# A minibinder against UPF0102 protein A2278_06070

The target is the bacterial UPF0102 protein A2278_06070.

Target sequence: MPDTRGVGGLGEKIASDFLKKSGYRVIEKNFRSRYGEIDIIALDGQDIVFVEVKLRNNLSFGSGREAVSPAKQLRIIKSAVDYIKKKSLEGRNVRFDVIEVCGRRDTVEHIKSAFGSSRLYTL

Starting binder sequence: MKDDDDDDDEEIIELAIELLKLIIELLKELAREARRNPNPREYASRARFIAQLANALLQTLRAAA

This is the structural model for those sequences.
Amino acid sequence: MPDTRGVGGLGEKIASDFLKKSGYRVIEKNFRSRYGEIDIIALDGQDIVFVEVKLRNNLSFGSGREAVSPAKQLRIIKSAVDYIKKKSLEGRNVRFDVIEVCGRRDTVEHIKSAFGSSRLYTL
Amino acid sequence: MKDDDDDDDEEIIELAIELLKLIIELLKELAREARRNPNPREYASRARFIAQLANALLQTLRAAA
């Protein structure tokens, strides 16, 4: 069976390099929890950012938000809680981002707060 | 209603229940720590994080409905 992880790995490397050039500190890649996986975990200043990397073979005009299913969102959120507890990062602001990578062009679209964002918790 | 297409919905509901249980556990932990160290400013950001999780759950359930 051919191994397809090489293509996914390239997309994650491109996304990681983009985040580093954008001033983020990448602190974890391919974190596994009993609930699922998180592709990239990074710091944007005080914020802890959980990043889902989405590979695209062509340009699709639309929203990267639609590419992360509700079940996947819940698994990422639960995995993020597991990470935060394991690393004692409670109290940090949290973001869930999507990075879309077009493999043929090495182009990147970073969609900040693609899911799980809330302005309702502001006092 | 949407009952015939609900196989993915059952998984989503199960995941949502598990996240809600985790949120409740986090709230219990926060309450216990706050009683031992009653400085409310120290725990405001943790309460905000838990509220964010609850809102994210609500947003995801709305999108799945």
């Amino acid at each position: 069976m051919p191994d397809t992880r090489g293509v996914g790995g390239l997309g994650e490397k491109i996304a990681s390099d983009f985040l580093k050039k954008s001033g983020y500190r990448v602190i974890e890649k391919n974190f596994r929890s009993r609930y699922g996986e998180i592709d990239i975990i990074a710091l944007d200043g005080q914020d802890i950012v959980f990043v889902e990397v989405k590979l695209r073979n062509n340009l699709s005009f639309g929203s990267g938000r639609e590419a992360v299913s509700p079940a996947k969102q819940l698994r990422i959120i639960k995995s993020a809680v597991d990470y935060i507890k394991k690393k004692s990062l409670e109290g940090r602001n949290v973001r869930f981002d999507v990075i879309e990578v077009c493999g043929r062009r090495d182009t990147v679209e970073h969609i900040k707060s693609a899911f799980g964002s809330s302005r309702l918790y502001t006092l | 209603m949407k009952d015939d297409d609900d196989d993915d919905d059952e998984e989503i509901i199960e995941l949502a229940i598990e996240l809600l249980k985790l949120i409740i556990e986090l709230l219990k932990e926060l309450a216990r720590e706050a009683r031992r160290n009653p400085n409310p400013r120290e725990y405001a950001s943790r309460a905000r994080f838990i509220a964010q999780l609850a809102n994210a759950l609500l947003q995801t359930l709305r999108a799945a409905a």

All structures and binding effects described here are computed predictions, not measurements.

## Position 15 and its neighbours

Step 1 makes three binder mutations: leucine 15 to glutamine, alanine 56 to glutamine and threonine 60 to arginine. Predicted binding is much weaker than for the starting design. Gln15 loses contact with target Arg75, as does the binder's Glu11, previously its salt-bridge partner. Arg60 hydrogen-bonds to the backbone of target Pro70 but gives up Gln73 and Leu74, while Gln56 only grazes the surface.

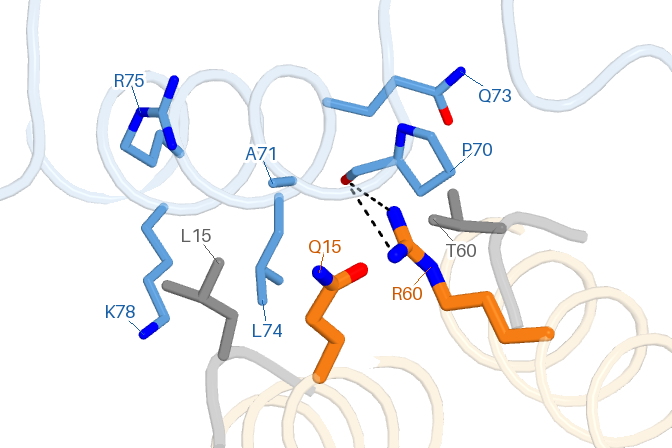
Leucine 15 to glutamine and threonine 60 to arginine near target Pro70, Leu74 and Arg75, with old side chains gray, new ones orange and target residues blue. The close-ups each come from a single predicted structure, whose polar contacts are dashed; the discussion ignores those that don't recur across predictions.

Step 2 changes leucine 15 to aspartate, leucine 19 to glutamine and leucine 22 to methionine, and the variant ranks far lower. It cannot be placed reliably on the target. The leucines lay along the target helix from Ala71 to Val81, so making two of them polar may remove too much hydrophobic contact.

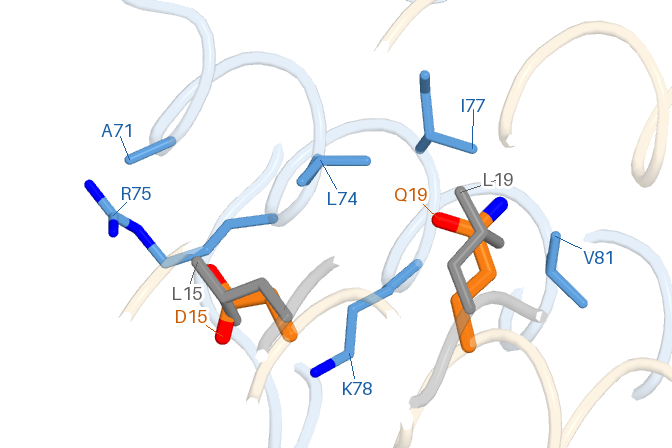
Leucine 15 to aspartate and leucine 19 to glutamine beside target Leu74, Ile77 and Lys78.

Step 3 mutates only leucine 15 to glutamate, and the modelled interaction gets stronger. Glu15 keeps the leucine's contacts with target Ala71, Leu74 and Arg75 and adds salt bridges to Arg75 and Lys78. Its methylene groups apparently preserve packing while its carboxylate reaches both positive charges. This design becomes the current lead.

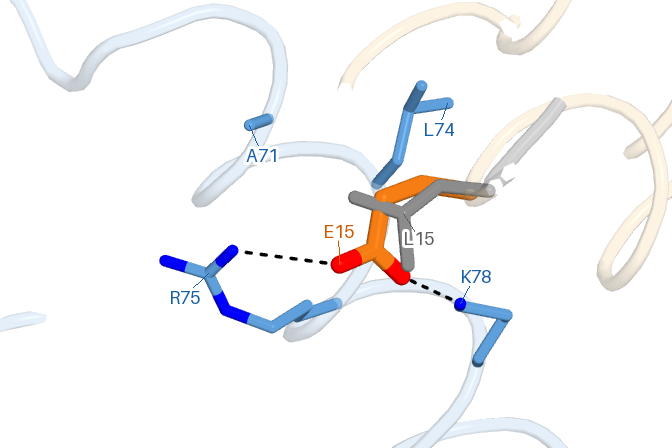
Leucine 15 to glutamate among target Ala71, Leu74, Arg75 and Lys78.

## The second helix and the N-terminal end

Step 4 changes methionine 1 to asparagine and threonine 60 to isoleucine, which together are predicted to improve binding. Position 1 has no lasting target contact in either form, making Ile60 the likelier cause. It loses threonine's hydrogen bond to target Gln73 but stays against Pro70 and Leu74, nonpolar neighbours that should suit it. Both mutations join the current lead.

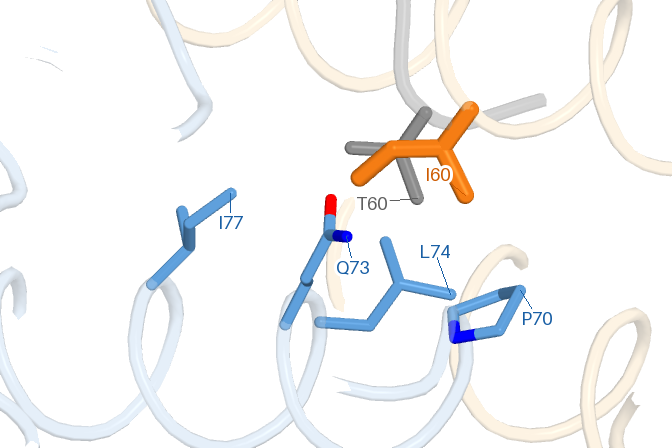
Threonine 60 to isoleucine near target Pro70, Gln73 and Leu74.

Step 5 combines phenylalanine 49 to tryptophan, alanine 51 to serine and glutamine 52 to glutamate. The ranking barely moves. Trp49 keeps target Ile84 and trades Val81 and Val94 for Glu90, while position 51 stays off the interface. Glu52 loses the hydrogen bonds to the backbone of target Val94 and Gly116, suggesting they are dispensable. The current lead stays.

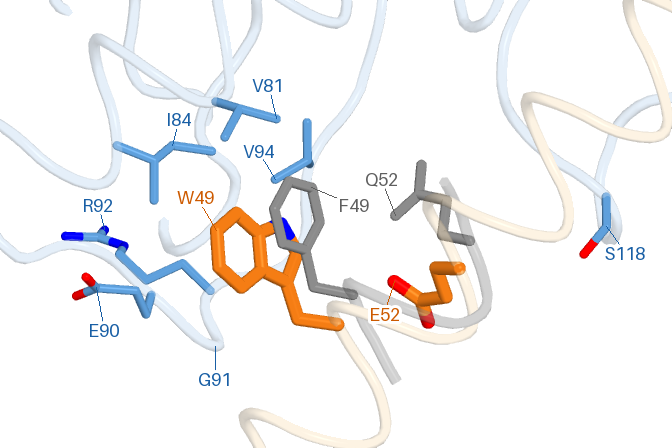
Phenylalanine 49 to tryptophan and glutamine 52 to glutamate near target Ile84, Glu90 and Val94.

In step 6, aspartate 5 to alanine leaves predicted binding essentially unchanged. Neither side chain has a lasting target contact, and the mutation is not kept.

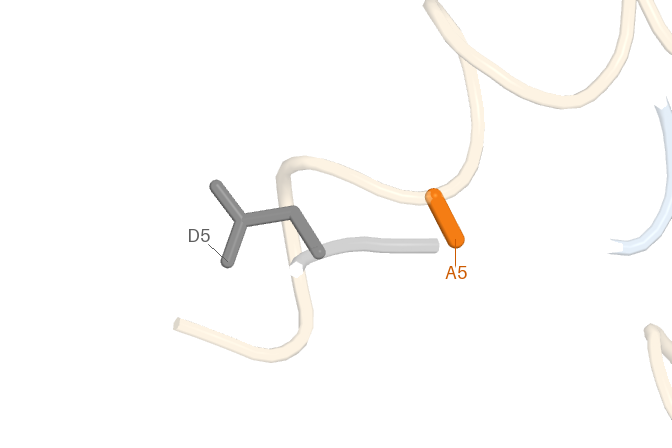
Aspartate 5 to alanine, with the old binder laid onto the new pose and no target residue close enough to draw.

## Along the target helix

Step 7 changes glutamate 15 to aspartate and arginine 48 to glutamate, and the result is expected to be a weaker binder than the current lead. Asp15 retains the salt bridge to target Lys78 but loses Arg75 and Ala71, probably because it is one methylene shorter. Arg48 only brushed target Tyr121, so its replacement seems less important.

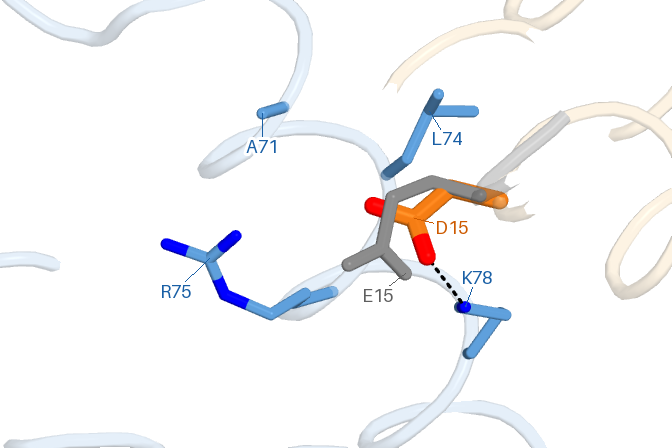
Glutamate 15 to aspartate beside target Leu74, Arg75 and Lys78.

Step 8 brings aspartate 4 to threonine, glutamate 15 to arginine and leucine 19 to isoleucine. The variant ranks far lower, and its position on the target is uncertain. Arg15 would face the like charges of target Arg75 and Lys78, and the branching of Ile19 may fit less well against Ile77. Asp4 had no lasting contact to lose.

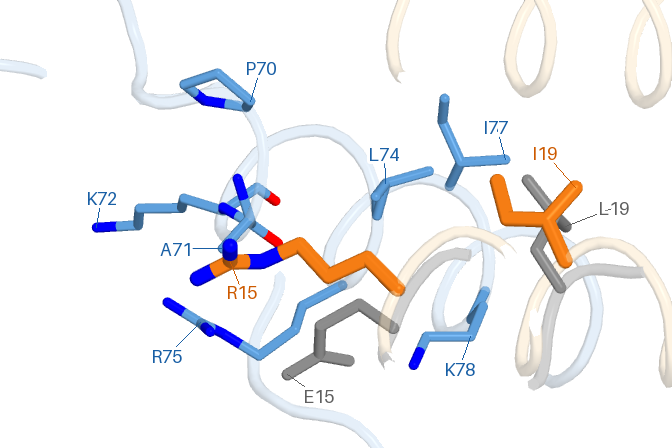
Glutamate 15 to arginine and leucine 19 to isoleucine, laid onto the earlier design's pose near target Arg75, Ile77 and Lys78.

Step 9 pairs leucine 22 to tyrosine with alanine 56 to asparagine, and the modelled interaction gets much weaker. Tyr22 keeps target Tyr35 and Val81, swaps Lys78 for Lys85 and hydrogen-bonds to Asp82. Asn56 bonds to the backbone of target Gly116, which the binder's Gln52 releases. These contacts do not explain so large a drop, though burying a polar amide at 56 may be costly.

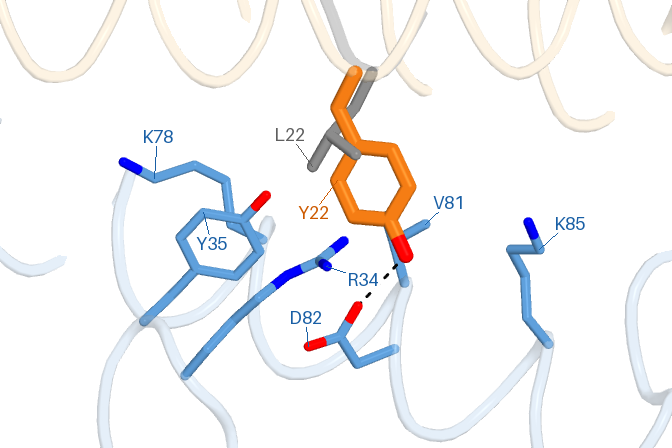
Leucine 22 to tyrosine near target Tyr35, Val81, Asp82 and Lys85.

## The target's loops and the flanks of the first helix

Step 10 changes phenylalanine 49 to valine, glutamine 52 to histidine and asparagine 55 to phenylalanine. Predicted binding holds about level. Val49 exchanges target Val81, Ile84 and Val94 for Gly91, His52 keeps the bond to Gly116's backbone, and Phe55 loses Leu120. This region seems tolerant, and the current lead stands.

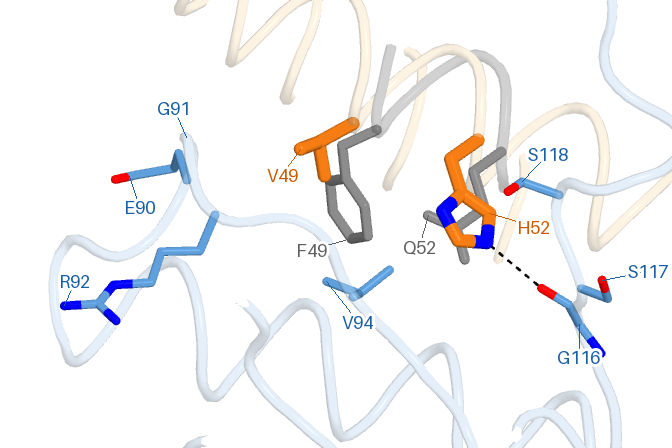
Glutamine 52 to histidine and phenylalanine 49 to valine near target Gly91, Val94 and Gly116.

With aspartate 4 to alanine, step 11 ranks about the same as the current lead. This loop position engages no target residue steadily in either form, and Asp4 stays.

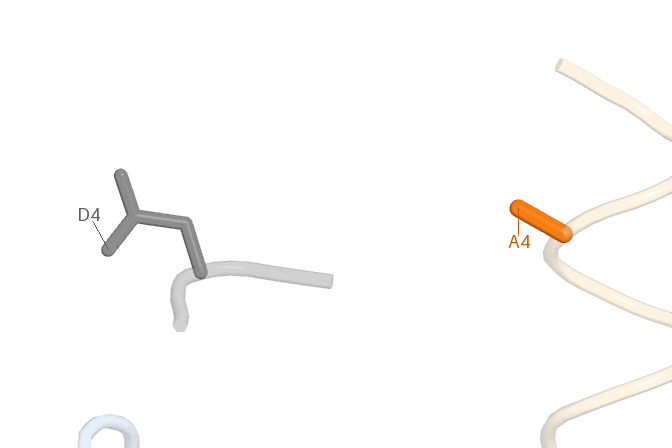
Aspartate 4 to alanine, with the old binder laid onto the new pose and no target residue near enough to show.

Step 12 makes glutamate 15 to lysine and leucine 53 to isoleucine, a pair predicted to impair binding severely. Lys15 still lies against target Ala71, Leu74 and Arg75, but like charges replace both salt bridges. Ile53 keeps target Val81 and adds Ile77, so the charge reversal is the more plausible cause.

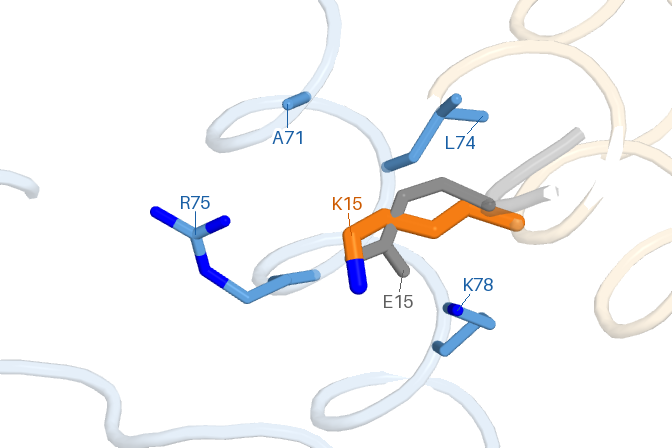
Glutamate 15 to lysine facing target Arg75 and Lys78.

Step 13 mutates aspartate 7 to glutamate and glutamate 29 to phenylalanine, and predicted binding is weaker. Position 7 has no lasting contact either way. Phe29 gives up the salt bridge to target Lys85 and gains nothing, which likely accounts for the decline.

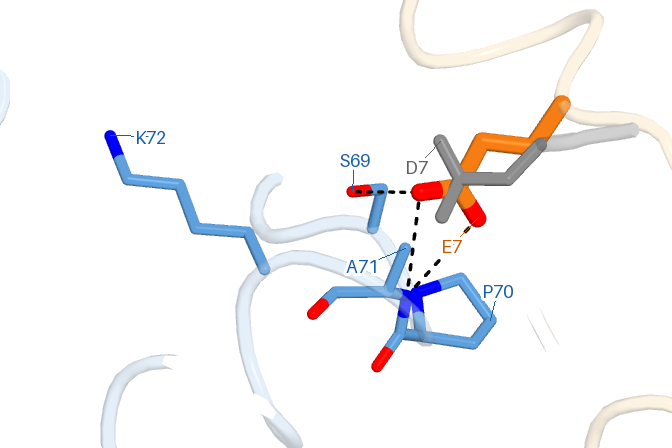
Aspartate 7 to glutamate near target Ser69, Pro70, Ala71 and Lys72.

## Around positions 56 and 22

Step 14 introduces serine 45 to glycine, alanine 56 to leucine and glutamine 59 to glycine. The design is expected to be a stronger binder. Where alanine touched only target Gly116, Leu56 reaches Ile77, Phe96 and Phe115. Gly45 only skims target Gly91, and Gly59 skims Gly116 and Ser117. Filling a hydrophobic patch is the likeliest explanation, although Leu56 is never tested alone. All three mutations enter the current lead.

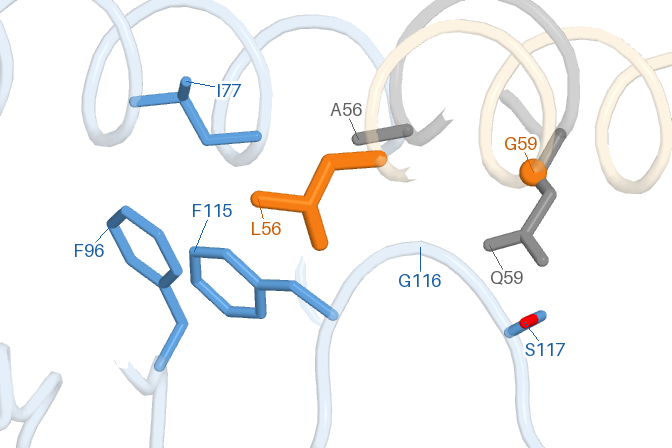
Alanine 56 to leucine and glutamine 59 to glycine near target Ile77, Phe96, Phe115 and Gly116.

Step 15 changes glutamate 15 to tyrosine, arginine 48 to leucine and leucine 56 to glutamate. It ranks far lower, with no dependable binding arrangement. Tyr15 cannot form the salt bridges, and Glu56 would put a charge against the target's hydrophobic patch; either could be responsible. Arg48 had only a faint contact with target Asn93.

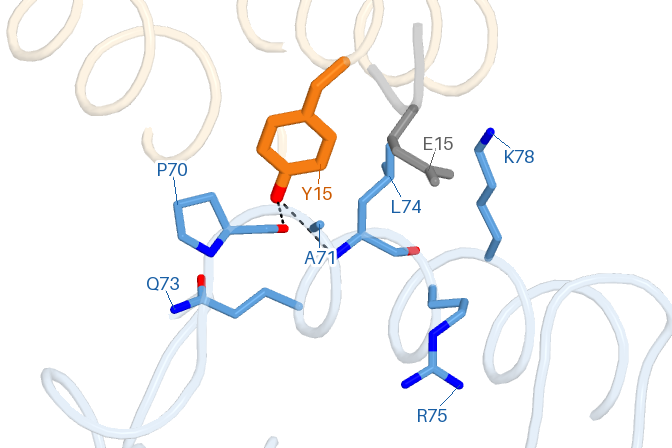
Glutamate 15 to tyrosine beside target Leu74, Arg75 and Lys78.

Step 16 combines leucine 22 to glutamine with phenylalanine 49 to leucine, and the modelled interaction is about as strong as before. Gln22 loses target Tyr35 but keeps Lys78 and Val81, hydrogen-bonding to Asp82 and the Lys78 backbone. Leu49 retains target Ile84 and Val94, while the binder's Glu18 loses its salt bridge to Lys78. Gains and losses may cancel, and neither mutation is kept.

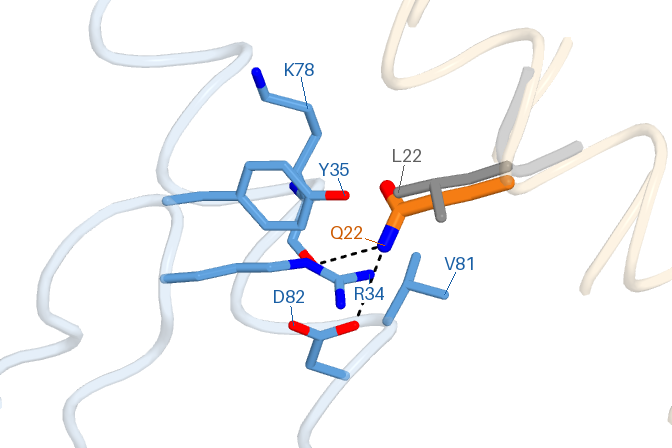
Leucine 22 to glutamine near target Tyr35, Lys78, Val81 and Asp82.

## What this target wants

The best design is the one from step 14, which ranks far higher than the start and has a confidently predicted interface. It carries Asn1, Glu15, Gly45, Leu56, Gly59 and Ile60.

Final binder sequence: NKDDDDDDDEEIIEEAIELLKLIIELLKELAREARRNPNPREYAGRARFIAQLANLLLGILRAAA

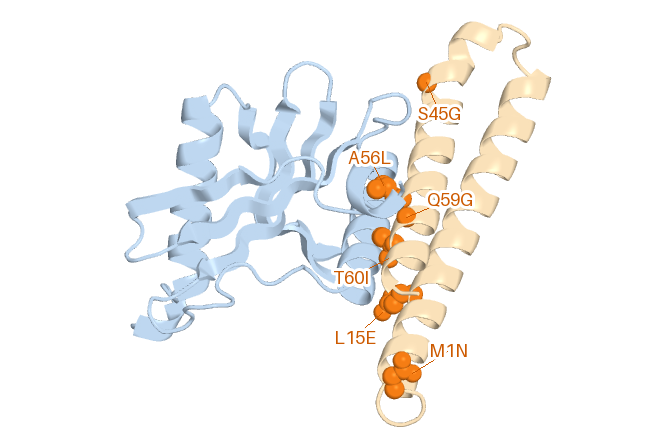
The final complex, with the target pale blue, the binder pale orange and side chains that differ from the start as orange spheres.

On the binder's first helix, the predictions favor acidic side chains facing the target's basic ones. Glu15 has the clearest support, reaching both Arg75 and Lys78, while Glu11, Glu18 and Glu29 pair with target Arg75, Lys78 and Lys85 respectively. Binder Leu19 covers target Ile77 and is replaced only in variants that rank far lower.

On the second helix, they favor nonpolar side chains: leucine at 56 against target Ile77, Phe96 and Phe115, and isoleucine at 60 against Pro70 and Leu74. Binder positions 49 and 52 accept several residues, 22 accepts glutamine, and Asp4 and Asp5 appear to contribute little.

The predictions argue against a positive charge or the shorter aspartate at 15, polar or charged residues at 56, and losing the acid at 29, though each was tested only alongside other mutations. Extra hydrogen bonds alone do not ensure stronger predicted binding.